Designing a minibinder for a polymerase nucleotidyl transferase domain-containing protein from Actinomycetota

Target: MRRATITVPDELAHALDDFIAAQPARPSLTSVLEAALEAYLTQAPTGCTGRLAHVARARPRLVQAARDHGATRIGVFGSVAEGTDGTDSDVDLWVETSPGATLFDLAAMRAELEAVLGDRVDLVTLGGLDAAAREELIARSFVL

Starting binder: EEYYYAGRPDENNRYNVYVLRDGKLPTIRVTIREASELLKENLTPEQRAEGARRSRELQARYRAAGRSDDPFPVRAQ

Structure prediction before any mutation:
């Protein structure tokens, strides 16, 4: 057994408290941190670090935000997905939309996705791509 | 003023946006980000919600008329 002490930013501490309070099982802080460390270390060899890891952790919120505005699927592509992003790069997201989604819906979706990530989002739809281009984009992306 | 758009973006993911007024509409080509900024600068949240509802209605009429590959909006009645 190893003991360690860490200091966490207040926003993270509050999010952790909120997460624990929302769990029916009322898990201990130790059990939550152990699960989080195990998940992180399991993912680290896959290149899922940095900004892509941030997107991956936000997946449930991103999926919900997209669905609320008419998306049926959402994914990450471009420099963030490939690990070549600079600090000024946008997070490139694609969506597949229901037939009823409008540009108004897409504009609102982009704004909410930015709020969830705290980062600039460049949103595109699959509807503008032919089948081959769509398959290639999805194959090079992380589907959320 | 009302904003209308083609339902399918081009290969550069840009949408035609039309300002509906008397006579012919000018068009501009915008990304979703540019459209978001345009709509926020010019319309209230209530107007954006109404625009979305009207755009869905126009898209449905366009699809019913069999125009899936160039959904130039039907002009408002």
């Amino acid at each position: 057994m190893r003991r360690a002490t860490i200091t966490v930013p207040d926003e993270l501490a509050h999010a952790l408290d909120d997460f624990i309070a929302a769990q029916p099982a009322r898990p201990s802080l130790t059990s939550v941190l152990e699960a989080a460390l195990e998940a992180y270390l399991t993912q680290a060899p896959t290149g899922c670090t940095g900004r892509l890891a941030h997107v991956a952790r936000a997946r449930p919120r991103l999926v919900q935000a997209a669905r609320d505005h008419g998306a049926t699927r959402i994914g990450v592509f471009g420099s963030v997905a490939e690990g070549t992003d600079g600090t000024d790069s946008d997070v490139d997201l694609w969506v597949e939309t229901s037939p009823g989604a409008t540009l108004f819906d897409l504009a609102a979706m982009r704004a909410e996705l930015e709020a969830v990530l705290g980062d600039r989002v460049d949103l595109v739809t699959l509807g503008g791509l032919d089948a081959a281009a769509r398959e290639e984009l999805i194959a090079r992306s992380f589907v959320l | 003023e009302e904003y209308y758009y083609a339902g399918r973006p081009d290969e550069n993911n840009r949408y035609n946006v039309y300002v509906l007024r008397d006579g012919k509409l000018p068009t501009i080509r915008v990304t979703i980000r540019e459209a978001s900024e345009l709509l926020k600068e010019n319309l209230t949240p209530e107007q954006r919600a109404e625009g979305a509802r009207r755009s869905r209605e126009l898209q449905a009429r366009y699809r019913a008329a069999g125009r899936s590959d160039d959904p130039f909006p039907v002009r408002a009645q």

Every structure and binding outcome here comes from prediction, and none has been measured.

What's the verdict on Y3→I + L39→F in the binder? Favourable: predicted binding improves, and this design becomes the reference. The starting binder has no reliable placement, but now F39, in its first helix, rests against the target's L103, F104 and A107. I3, in the first strand, makes no lasting contact, so the ring meeting that hydrophobic patch is the likelier cause, though the two are not tested apart.

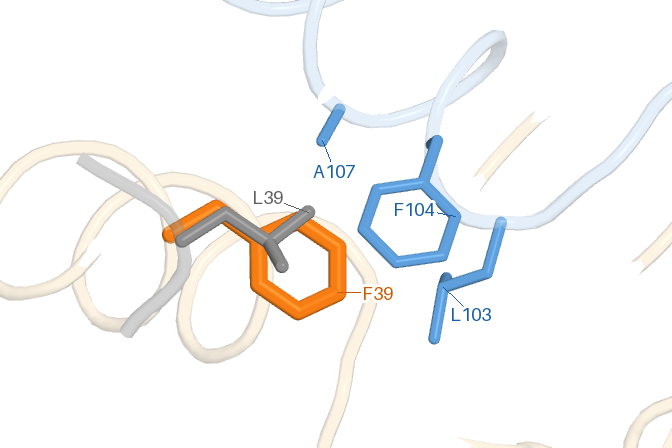
L39→F beside target L103, F104 and A107, with the old side chain gray, the new one orange and target residues blue. Only one of the repeated predictions is pictured each time, with dashes for its possible hydrogen bonds; the text counts only contacts that most of the models share.

What happens to binding if we go with A52→I + R56→Q + R63→K? It is predicted to weaken, so the reference stays. All three lie in the binder's second helix. I52 meets target F104 just as alanine does, but Q56 gives up a salt bridge to target D105, and K63 loses a faint touch on G100. The missing charge pair is a plausible cost.

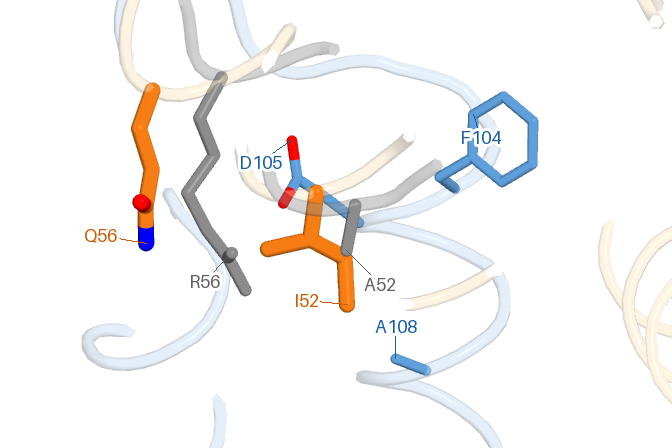
A52→I and R56→Q near target F104, D105 and A108, with the old binder overlaid on the new pose.

Does A35→N + F39→W improve complementarity with the target? No, modelled binding is far worse, with no dependable pose. In the reference, both first-helix residues lie against target L103. A polar amide and a bulkier ring may each fit that hydrophobic surface poorly.

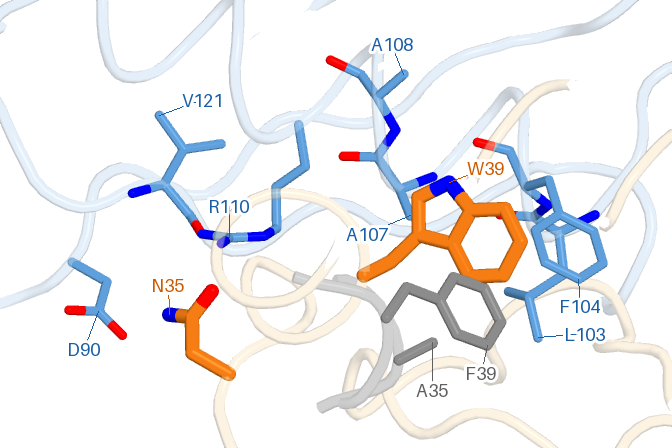
A35→N and F39→W overlaid on the earlier pose, near target L103, F104 and A107.

How about G51→A + S55→A + D70→E? Computed binding improves, and we carry all three forward. In the second helix, A51 turns a glancing contact with target F104 into a solid one, and A55 adds F104 to its contact with T102. Alanine favours helices and offers a methyl group to the ring, which may explain the gain. Loop position 70 stays clear of the target.

Elsewhere, binder Y5 reaches F104, R33 pairs with target D122, and Q59 hydrogen-bonds to the backbone of target A101, while binder Y15 loses a hydrogen bond to T125.

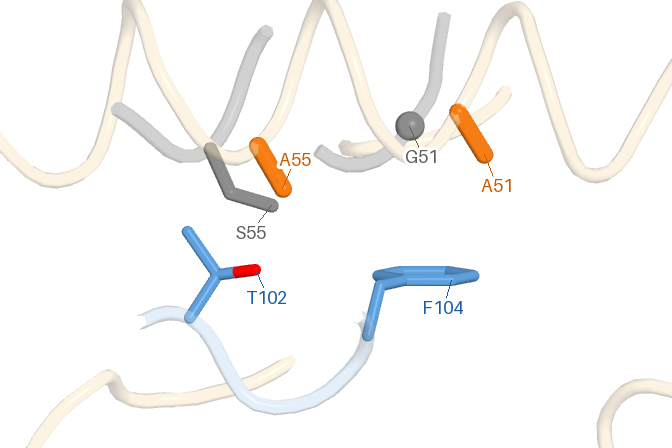
G51→A and S55→A beside target T102 and F104.

What happens if we go with I28→L + A51→G + Q59→A? Predicted binding gets weaker. Loop position 28 is off the interface either way, but G51 only grazes target F104, and binder A55 loses that ring too. A59, in the second helix, reaches neither the target's A101 backbone nor T102. Either shortened side chain could be responsible.

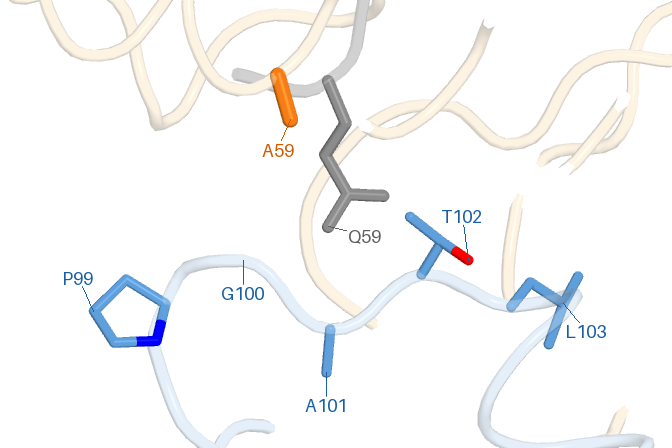
Q59→A beside target P99 through L103.

Does E11→K + V17→N make a better fit? No, predicted binding falls sharply and the pose becomes uncertain. In the reference, the binder's loop residue E11 only brushes target G128 and L129, and V17, in the second strand, only brushes L103. Such light contacts do not explain the loss, though asparagine might unsettle the strand.

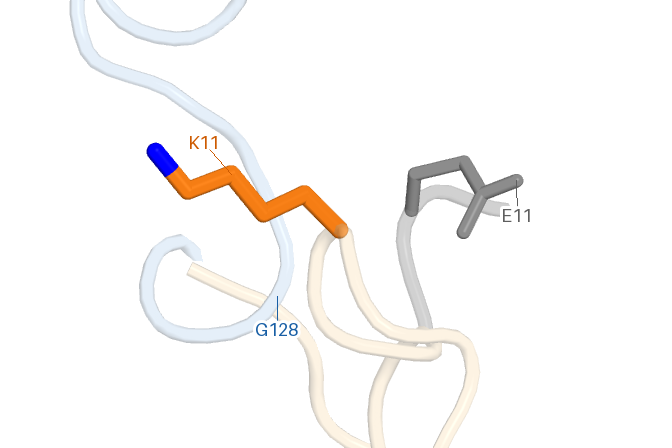
E11→K overlaid on the earlier pose, near target G128.

What's the verdict on I32→L + R63→E + V74→Q? Very unfavourable: expected binding is much weaker, with no trustworthy placement. In the reference, I32 in the first helix sits against target L106, R110 and L123, R63 against P99, and V74 in the third strand against F104. Reshaping the first, reversing the charge of the second or making the third polar could each do harm.

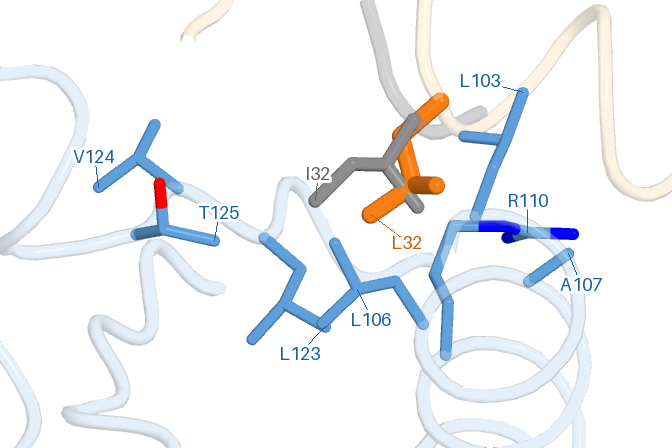
I32→L among target L106, R110, L123 and their neighbours.

What happens to binding with E1→Q + R48→F? It improves in the prediction, giving us a new reference. Position 1 makes no stable contact. At 48, in the second helix, arginine merely skims target F104, whereas phenylalanine settles against both F104 and A108. An aromatic ring probably suits this nonpolar spot better than a charged group does.

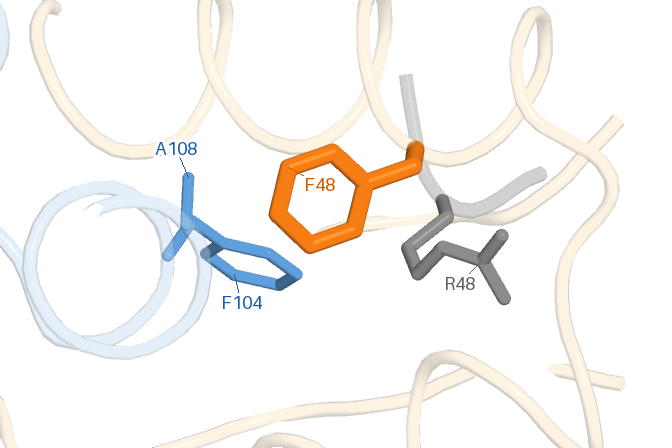
R48→F beside target F104 and A108.

Does Y5→G + F48→V + Q59→K improve complementarity? No, computed binding worsens greatly. Y5, in the first strand, covers target L103 and F104, but glycine hardly reaches F104. V48 likewise loses A108 and most of its hold on F104. K59 keeps glutamine's hydrogen bonds to the target backbone at P99 and A101 while trading T102 for G100, and binder S36 gains a contact with R110. Removing the two rings looks like the main cost.

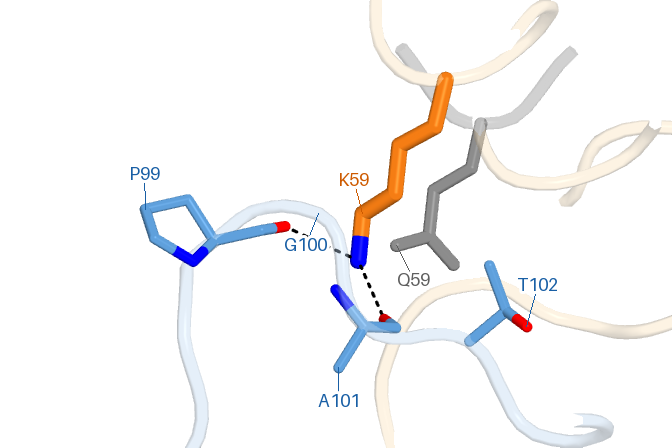
Q59→K beside target P99, G100, A101 and T102.

And the verdict on I32→W + F39→L? Strongly unfavourable for predicted binding, with no reliable pose. Tryptophan may be too large for isoleucine's place among target L106, R110, L123 and V124. Leucine at 39 restores the starting residue, and probably covers L103, F104 and A107 less well than the ring.

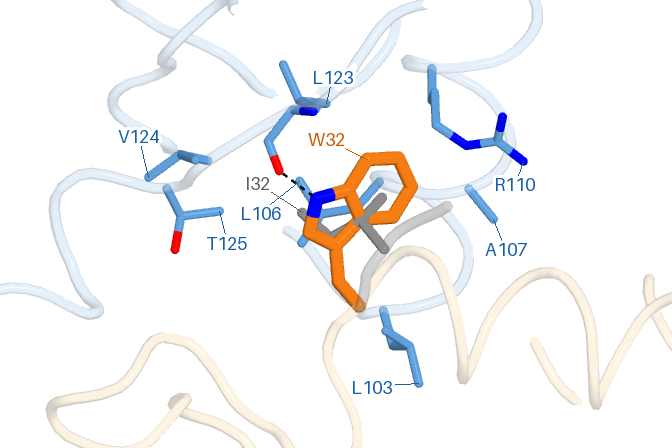
I32→W among target L106, R110, L123 and V124.

What happens if we go with N13→K + Y15→M + R56→K? Modelled binding gets much weaker. The binder's loop residue N13 hydrogen-bonds to both backbone and side chain of target T125, and lysine exchanges those bonds for salt bridges to D92 and D122. Nearby M15 still meets L103. K56 keeps the D105 salt bridge and bonds to the G100 backbone, but leaves T102. Binder Q59 also shifts from T102 to G100, and Y5 loses F104. Apparently the new charge pairs cannot make up for what is lost.

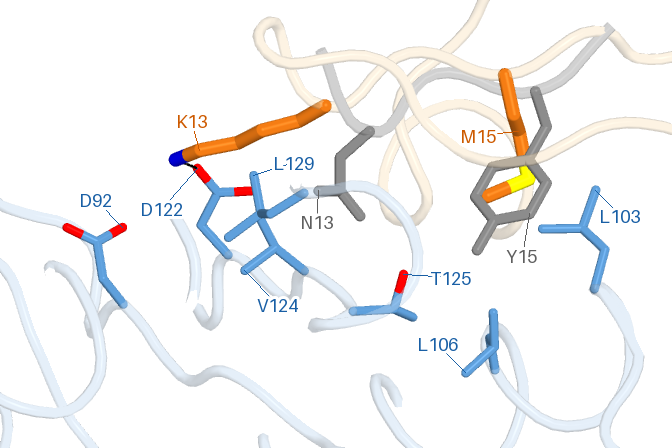
N13→K and Y15→M near target D92, L103, D122 and T125.

Does D10→E + Q59→I + V74→I improve the fit? No, predicted binding worsens. I59 still touches target T102, but its hydrocarbon side chain cannot hydrogen-bond to the P99 and A101 backbone, and I74 makes only slight contact with F104. These losses seem to outweigh new loop contacts, from binder E10 to target G127 and from N13 to G128.

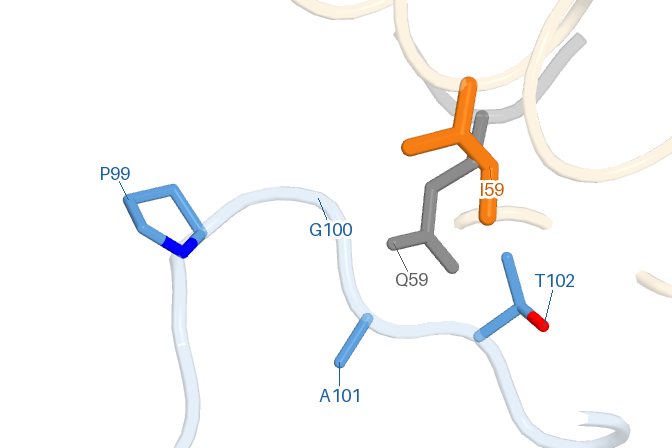
Q59→I beside target P99, G100, A101 and T102.

What's the verdict on Y15→W + I28→P + S36→A? Favourable: computed binding improves, and this becomes the reference. Where tyrosine meets only target L103, W15 spans L103, L106 and T125, so its broader ring plausibly helps. P28 stays off the target, and A36, in the first helix, keeps A107 while giving up serine's hydrogen bond to R110. Binder Y5 and R33 gain hydrogen bonds to the target backbone at L103 and V121, respectively. No single mutation can be given the credit.

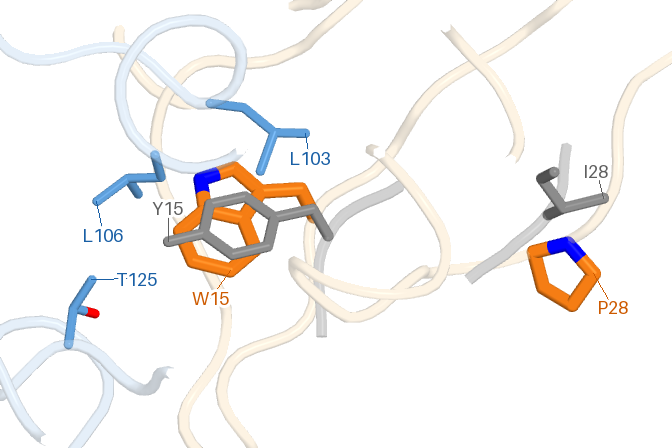
Y15→W and I28→P, with target L103, L106 and T125.

What happens to binding with Y5→R + D10→Q + R33→K? It is predicted to drop steeply, and the pose is no longer dependable. D10 scarcely contacts target G128, but Y5 both touches and bonds to L103. R33, in the first helix, forms salt bridges with target D90 and D122 and bonds to the V121 backbone, despite the like charges of R110 and R120 nearby. Lysine may be unable to reproduce that network, and arginine at 5 may be a poor partner for L103.

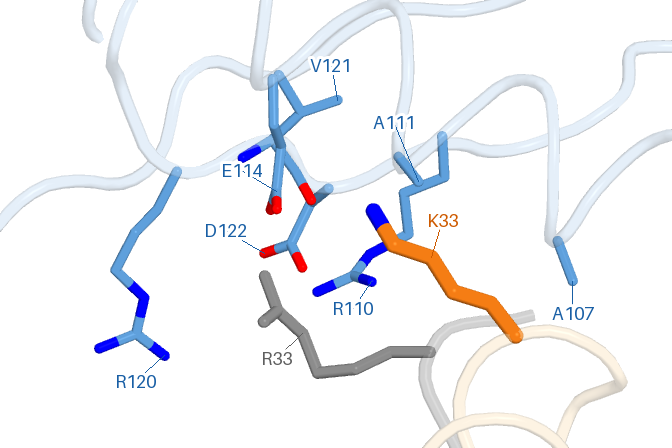
R33→K overlaid on the earlier pose, near target R110, R120, V121 and D122.

Does A51→I + Q59→A improve complementarity? No, expected binding worsens. I51 still meets target F104, but binder A52 loses it, perhaps because its neighbour is now too bulky. A59 again lacks the hydrogen bond to target A101 and only grazes T102.

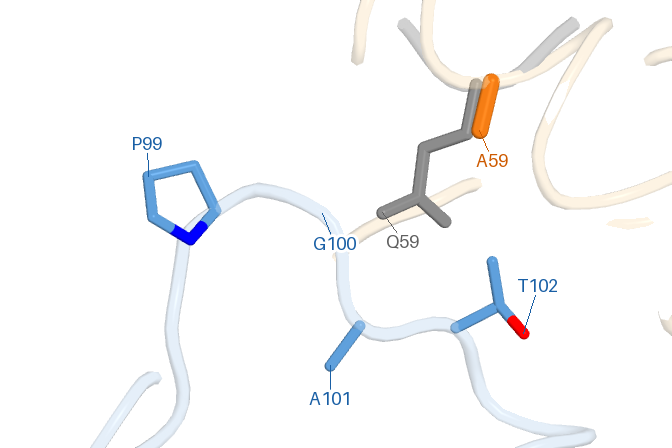
Q59→A beside target P99, G100, A101 and T102.

What's the verdict on E11→Q + F48→M? Unfavourable, with weaker predicted binding. Q11 brushes target G128 and L129 as glutamate does, and now D130 too. M48 keeps F104 but loses A108, suggesting that a flexible chain fills this spot less well than a ring.

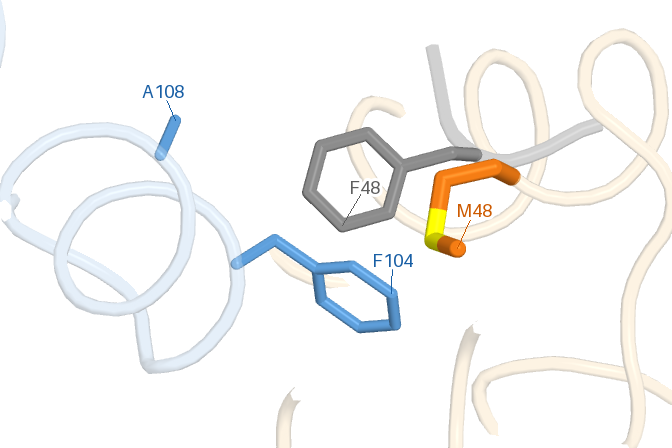
F48→M beside target F104 and A108.

The best design overall is the reference from the Y15→W + I28→P + S36→A trial. It is predicted to bind far better than the start, with a confidently modelled interface.

Final binder: QEIYYAGRPDENNRWNVYVLRDGKLPTPRVTIREAAELFKENLTPEQFAEAARRARELQARYRAAGRSDEPFPVRAQ

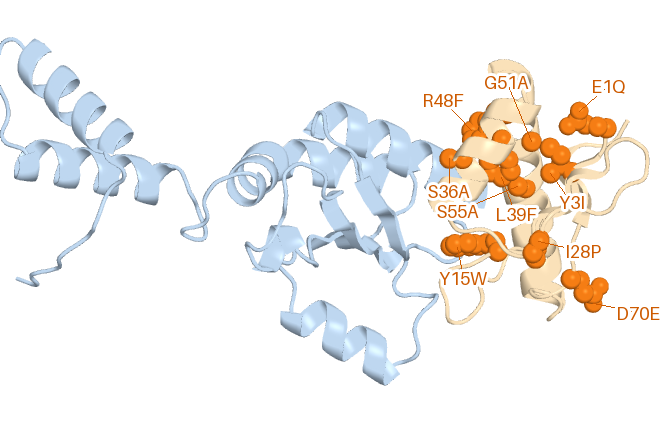
The whole final complex, with the target pale blue, the binder pale orange and side chains that differ from the start as orange spheres.

So what does this target want? The predictions favour hydrophobic cover for its helix at L103, F104, L106, A107 and A108. The binder supplies aromatic rings through Y5, W15, F39 and F48, branched side chains through I32 and V74, and small alanines at 35, 36, 51, 52 and 55. Around that core they favour polar partners: N13 for target T125, R33 for D90 and D122, R56 for D105, and Q59 and R63 for the backbone from P99 to A101.

They disfavour shrinking the rings, enlarging or reshaping the residues at 32 and 39, crowding the alanines, making the core polar, and replacing Q59 with a nonpolar residue or either salt-bridging arginine with something shorter. Since these mutations are tested in groups, the overall pattern is firmer than the advice for any one position.